User: The target is a bacterial DUF497-containing protein, and the binder is a nanobody, numbered sequentially.

Target: MLFLYHLDVEFEFDPQKNETNKEKHSIDFETVKKLWAGFSVEFAVEHPIENRFAIIGKIEGKFYTAIYTLREERIRIISCRRSRTKEIKLYEKNFQKTKNT

Starting binder: QVQLQESGGGLVQPGGSLRLSCAASGRIPSDNYMSWFRQAPGKEREFVAVAGSIGGYIFYADSVQGRFTVSRDDAKNTVYLQMNSLKPEDTAVYYCAIKILLDDGILVTYWGQGTQVTVSS

In silico complex, binder last:
């Protein structure tokens, strides 16, 4: 249920974390927003202080996994990196290619 | 495992009406949320409306409240968007999406291909 209340896809992020992520993982958080505009697989992740979620998707043919939290009606992007093998398998297990019709 | 097929888009004059349909096929749990989004050229995709399968949950973006009505035929896993009093700013590709929560807490979101709605005089 909690996943569905953020259907208004508005974003925020810490600019300093965005710069660190770009340096470490070669992707900035503006680009990461594209994960919410396509087929995706999400799940809750453990965090000692707040509810966090992972989203797995593709951007320009590459797999990415982002961590986010929910701030009222906004998605707060925390980090994003290339997806690991287990995450790619989870994505592919649930993916269906678009039909020609 | 899930496919979405949108239909009903087209060209319409300001003040006119259109009805969009989106049928979901495949293995679809009874508790799911189907929603409409839209994307105008050069803009980010934006939420339009959502309808839950159980409990009748319905919610609209402020920009369409009172003009658009979302509804479902749960037996067919089909969501509809009745669009009345259309304005040029409603011009966009309209996308259907379905959010499905799997048994182990995995949330999967599937998207349709989109249907073009153009409101022009």
């Amino acid at each position: 249920m909690l996943f569905l209340y953020h259907l208004d896809v508005e974003f925020e992020f810490d600019p300093q974390k965005n710069e660190t992520n770009k340096e470490k993982h070669s992707i900035d958080f503006e680009t990461v927003k594209k994960l919410w505009a396509g087929f995706s697989v999400e799940f809750a992740v453990e965090h000692p202080i707040e509810n966090r979620f992972a989203i797995i998707g593709k951007i320009e043919g590459k797999f990415y996994t982002a961590i986010y939290t929910l701030r009222e009606e906004r998605i707060r992007i925390i980090s994003c990196r290339r997806s690991r093998t287990k995450e790619i398998k989870l994505y592919e297990k649930n993916f269906q290619k678009t039909k020609n019709t | 495992q899930v496919q979405l097929q949108e239909s009903g888009g087209g060209l319409v004059q300001p003040g006119g009406s259109l009805r969009l349909s989106c049928a979901a096929s495949g293995r679809i749990p009874s508790d799911n949320y189907m929603s409409w989004f839209r994307q105008a050229p050069g803009k980010e995709r934006e939420f339009v409306a959502v309808a839950g399968s159980i409990g009748g949950y319905i919610f609209y973006a402020d920009s369409v409240q009172g003009r658009f009505t979302v509804s479902r035929d749960d037996a067919k896993n089909t969501v509809y968007l009745q669009m009345n009093s259309l304005k040029p700013e409603d011009t966009a590709v309209y996308y259907c999406a379905i959010k499905i929560l799997l048994d182990d807490g995995i949330l999967v979101t599937y998207w349709g291909q989109g249907t073009q709605v153009t409101v022009s005089s």

Advisor: All structures and binding effects here are computed estimates, untested by experiment.

User: What happens on changing the binder's glycine 105 to tyrosine and leucine 107 to arginine, both in CDR3?

Advisor: The pair is predicted to be very harmful. Leu107 originally shares a backbone hydrogen bond with target Glu42, which Gly105 grazes. The variant has no reliable placement, so the cause is unclear.

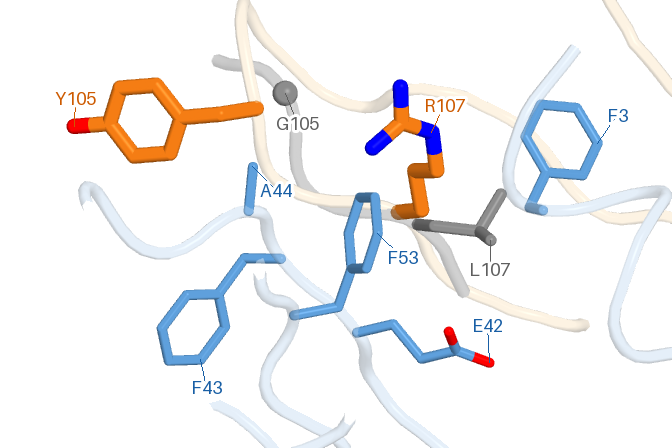
Glycine 105 to tyrosine and leucine 107 to arginine near target Glu42 and Phe43, with old side chains gray, new ones orange and target residues blue. Throughout, dashed lines are the polar contacts of just the one model drawn; the text follows the consensus of the predictions, so the two can differ.

User: What about valine 50 to isoleucine in CDR2, with threonine 109 to glycine in CDR3?

Advisor: These are also predicted to be very harmful, leaving no dependable complex. Val50 only brushes target Leu7, but Thr109 pairs backbones with target Ser40, and flexible glycine may loosen that pairing.

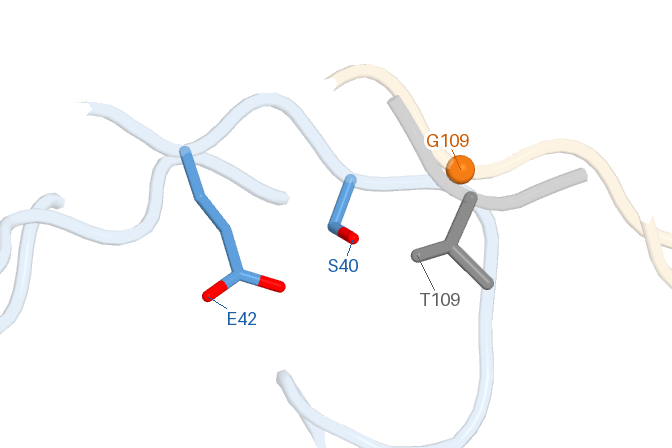
Threonine 109 to glycine beside target Ser40 and Glu42.

User: And tyrosine 33 to proline in CDR1, with glycine 105 to arginine?

Advisor: Expect them to be very harmful. Tyr33 rests against target Leu4; proline removes its aromatic ring and could distort the loop, though the variant's position is too uncertain to tell.

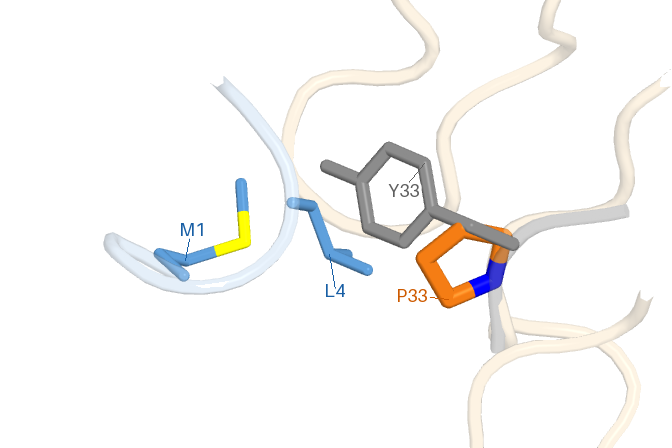
Tyrosine 33 to proline near target Met1 and Leu4, overlaid on the earlier pose.

User: How do tyrosine 33 to leucine and leucine 107 to methionine fare?

Advisor: They are predicted to be helpful, and this variant becomes the current lead. Leu33 meets target Tyr5 instead of Leu4. Met107 keeps the Glu42 contacts and reaches Leu4, plausibly because it is longer and more flexible.

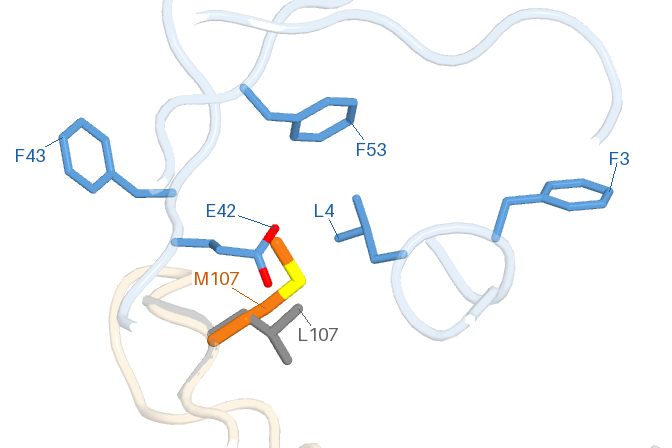
Leucine 107 to methionine near target Leu4 and Glu42.

User: From there, glycine 105 to leucine and methionine 107 to phenylalanine?

Advisor: The combination is predicted to be very harmful. Leu105 gains packing and a backbone bond with target Ala44. Phe107 retains Leu4 and the Glu42 backbone bond but stops nestling against Glu42, so a rigid ring may fit poorly.

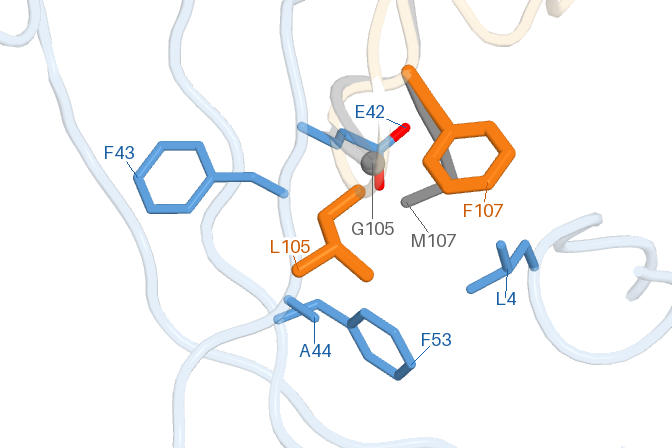
Glycine 105 to leucine and methionine 107 to phenylalanine near target Leu4, Glu42 and Ala44.

User: Leucine 33 to tryptophan, with methionine 107 to serine?

Advisor: Very harmful, the predictions say, with no trustworthy binding arrangement. Serine may be too short to span target Leu4 and Glu42, or tryptophan may crowd target Tyr5.

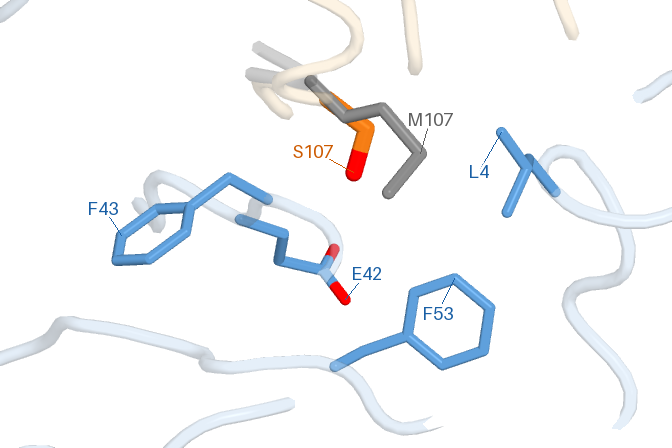
Methionine 107 to serine near target Leu4 and Glu42, overlaid on the earlier pose.

User: What about aspartate 31 to asparagine in CDR1, with methionine 107 to histidine?

Advisor: This too is predicted to be very harmful, and the docking is uncertain. Asp31 only skims target Tyr5, so suspicion falls on replacing the well-engaged methionine with another ring.

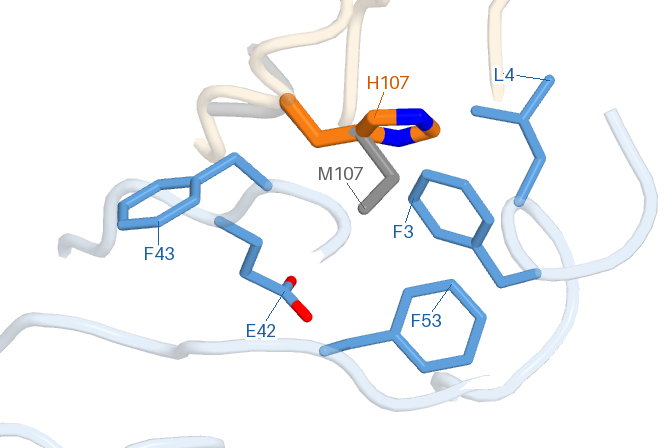
Methionine 107 to histidine near target Leu4 and Glu42.

User: Asparagine 32 to tyrosine in CDR1, and isoleucine 106 to histidine in CDR3?

Advisor: Together they are expected to be very harmful, and no convincing complex emerges. Asn32 has no lasting contact, whereas Ile106 lies against target Phe43, a greasy partner that may suit polar histidine less.

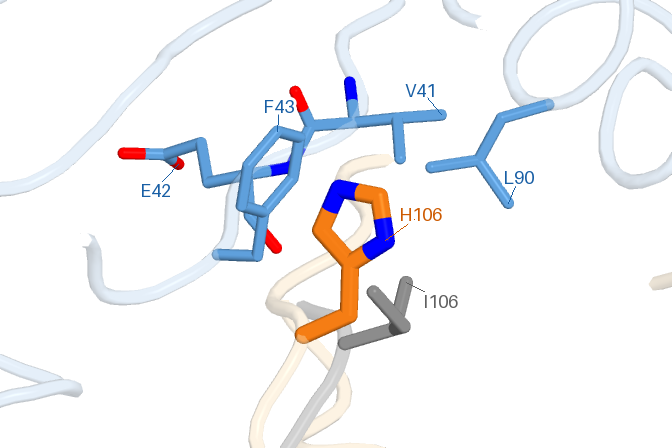
Isoleucine 106 to histidine near target Phe43 and Leu90, overlaid on the earlier pose.

User: And threonine 109 to valine, with tyrosine 110 to phenylalanine, also in CDR3?

Advisor: Losing both hydroxyls is predicted to be harmful. The binder shifts, and Val109 loses the backbone bond to target Ser40. Phe110 gives up tyrosine's packing with target Phe39 and hydrogen bond to the Asn94 backbone, touching Thr98 instead. New binder contacts with target Leu4 and Tyr5 apparently cannot compensate.

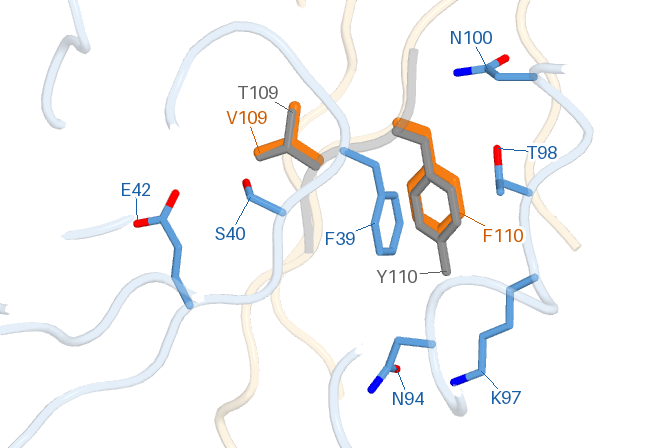
Threonine 109 to valine and tyrosine 110 to phenylalanine near target Phe39, Ser40 and Asn94.

User: Aspartate 31 to methionine, with tyrosine 110 to isoleucine?

Advisor: That variant is predicted to be very harmful. Met31 reaches target Leu4, but Ile110 trades Phe39 and Asn94 for Thr98, suggesting that an aromatic ring matters here.

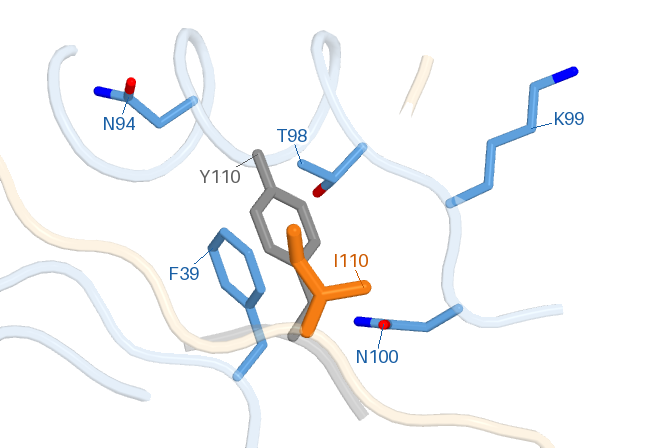
Tyrosine 110 to isoleucine near target Phe39, Asn94 and Thr98.

User: How about aspartate 31 to leucine and methionine 107 to arginine?

Advisor: They are predicted to be harmless, with no real gain, so the current lead stays. Leu31 settles against target Leu4 and Tyr5. Arg107 keeps methionine's contacts, adding salt bridges to target Asp8 and Glu42 and hydrogen bonds to Tyr68 and the Phe3 backbone. The contacts don't explain why nothing improves.

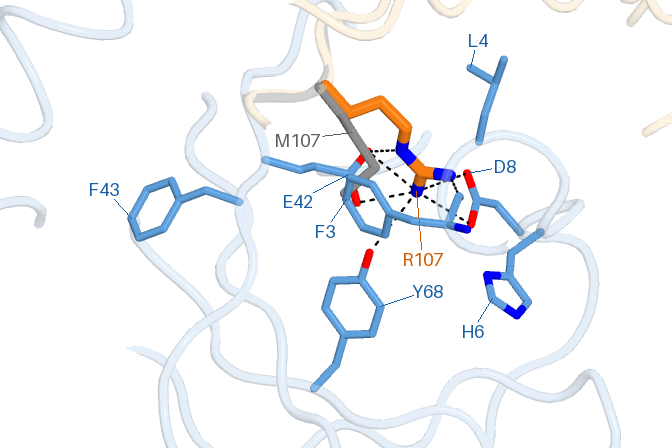
Methionine 107 to arginine among target Phe3, Asp8, Glu42 and Tyr68.

User: Phenylalanine 59 to lysine in CDR2, with tyrosine 110 to phenylalanine?

Advisor: This pair looks harmless in the predictions, but is not carried forward. Position 59, previously unengaged, forms salt bridges with target Asp8 and Glu73. Phe110 loses the Asn94 bond yet keeps Phe39, so the hydroxyl may be dispensable, or Lys59 may offset its loss.

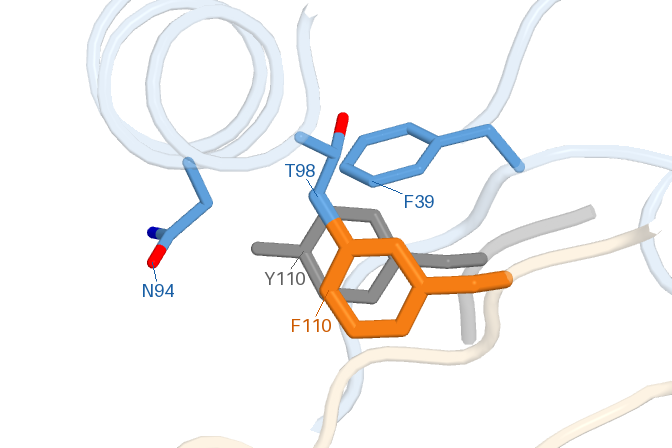
Tyrosine 110 to phenylalanine near target Phe39, Asn94 and Thr98.

User: And phenylalanine 59 to leucine, with tyrosine 110 to arginine?

Advisor: The predicted effect is harmful. Leu59 picks up target Leu7, and Arg110 touches Phe39 and Thr98, but the Asn94 bond goes and the binder shifts. Contact with Phe39 alone seems insufficient.

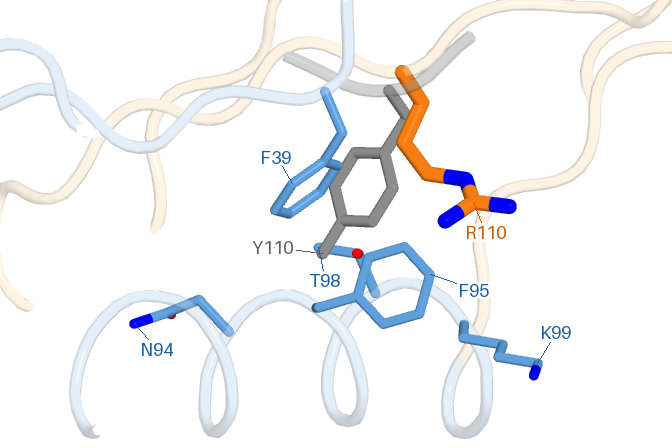
Tyrosine 110 to arginine near target Phe39, Asn94 and Thr98.

User: Leucine 33 to isoleucine, with lysine 99 to arginine in CDR3?

Advisor: These are predicted to be harmless, leaving the current lead in place. Ile33 lets go of target Tyr5, while Arg99 hydrogen-bonds to it and preserves lysine's salt bridge with target Glu42. Loss and gain may cancel.

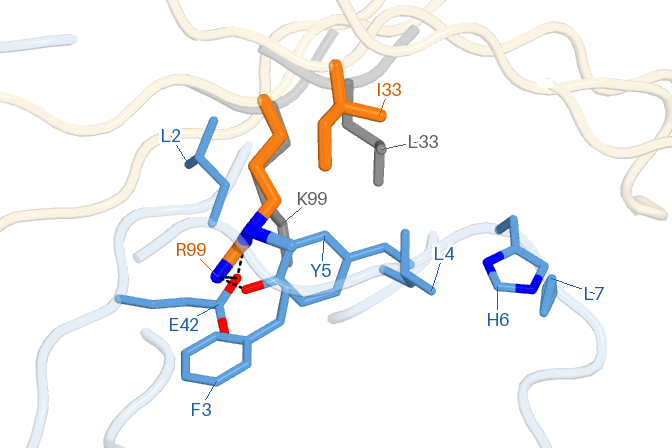
Leucine 33 to isoleucine and lysine 99 to arginine near target Tyr5 and Glu42.

User: What of asparagine 32 to serine, with valine 108 to phenylalanine in CDR3?

Advisor: They are predicted to be very harmful, with no credible placement. Val108 tucks against target Phe39 and Asn94, where phenylalanine may be too large; Asn32 has no stable contact to lose.

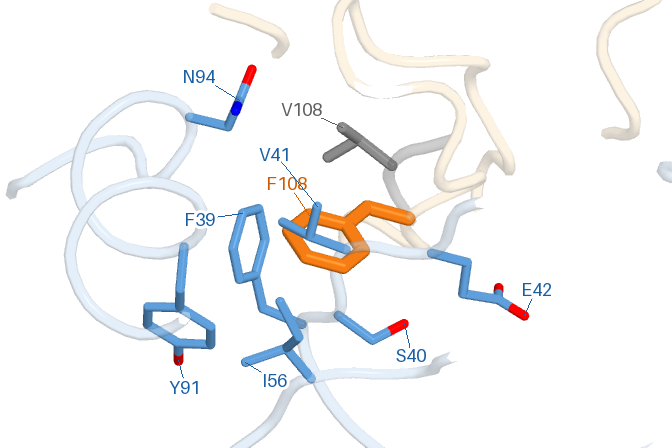
Valine 108 to phenylalanine near target Phe39, Val41 and Asn94, overlaid on the earlier pose.

User: Valine 50 to asparagine and phenylalanine 59 to threonine?

Advisor: This variant is predicted to be helpful and becomes the current lead. Neither old residue holds the target steadily, and of the new ones only Asn50 grazes it, at Leu7 and Asp8. The benefit may be indirect: binder Asp31 now hydrogen-bonds to target Tyr5, while binder Phe37 and Leu101 meet target Leu7 and Leu4, respectively.

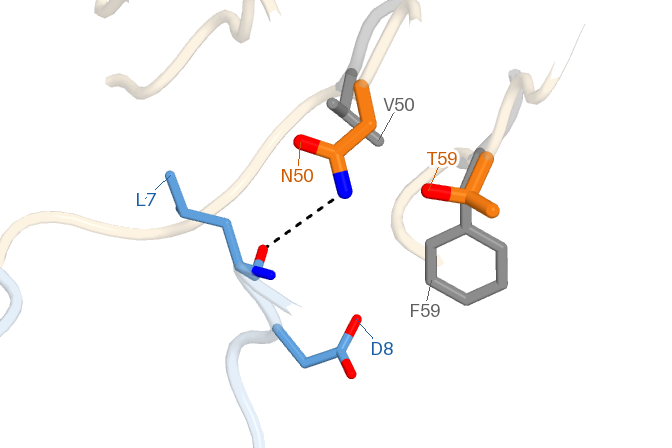
Valine 50 to asparagine and phenylalanine 59 to threonine near target Leu7 and Asp8.

User: And glycine 105 to lysine, with methionine 107 to arginine?

Advisor: The pair is predicted to be very helpful, making a new current lead. Arg107 keeps methionine's contacts, adds a salt bridge to target Glu42, and hydrogen-bonds to the backbones of Phe3, Leu4 and His6. Binder Lys99 gains a salt bridge to target Asp8, though some packing with Leu4 and Leu7 is lost. Lys105, like glycine, makes only glancing contact. Since earlier Arg107 variants bring no gain, arginine alone cannot take the credit.

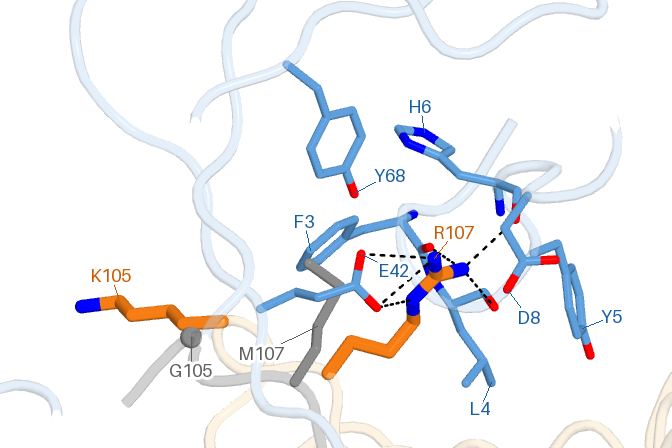
Glycine 105 to lysine and methionine 107 to arginine near target Phe3, Leu4, His6 and Glu42.

User: What about arginine 107 to lysine, with valine 108 to histidine?

Advisor: Those changes are predicted to be very harmful, and the complex becomes unreliable. Lysine keeps the charge but may not reproduce arginine's fan of hydrogen bonds, and histidine may crowd valine's niche at target Phe39, Val41 and Asn94.

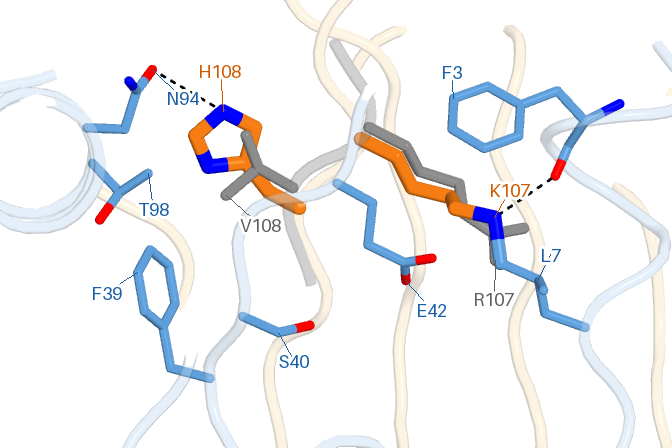
Arginine 107 to lysine and valine 108 to histidine near target Phe3, Phe39 and Glu42.

User: Which design comes out best, and what does this target want?

Advisor: The best carries Leu33, Asn50, Thr59, Lys105 and Arg107. It is predicted to bind far better than the start, with a confidently modeled interface.

Final binder: QVQLQESGGGLVQPGGSLRLSCAASGRIPSDNLMSWFRQAPGKEREFVANAGSIGGYITYADSVQGRFTVSRDDAKNTVYLQMNSLKPEDTAVYYCAIKILLDDKIRVTYWGQGTQVTVSS

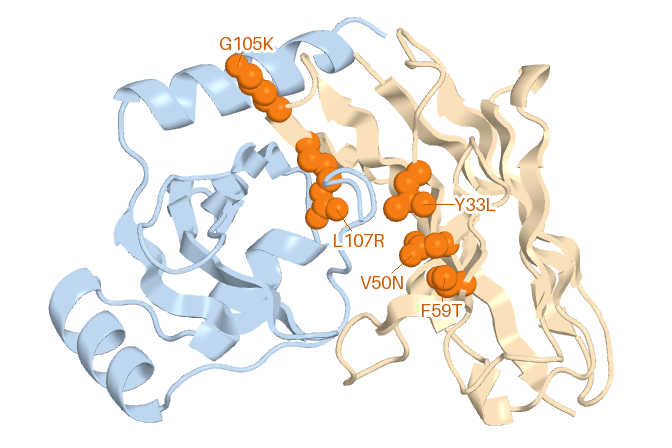
The final complex, with the target pale blue, the binder pale orange and changed side chains as orange spheres.

The predictions favor a CDR3 that pairs backbones with the target's strand, through binder Arg107 to Glu42 and Thr109 to Ser40. Position 107 suits a long, flexible side chain, particularly arginine alongside Lys105, linking target Glu42 to the N-terminal loop. Position 99 suits a positive charge near target Asp8 and Glu42.

Around target Phe39, they favor a compact valine at 108 and an aromatic ring at 110, with tyrosine also bonding to Asn94. Binder Leu33 and Tyr57 cover target Tyr5, Leu101 meets Phe3, and framework Arg45 and Trp111 hold target Ala37 and Gly38. Smaller polar residues suit 50 and 59 together.

Because every change comes paired, the warnings are tentative: the predictions disfavor rings or serine at 107, bulk at 108, replacing Thr109, and losing the ring at 110.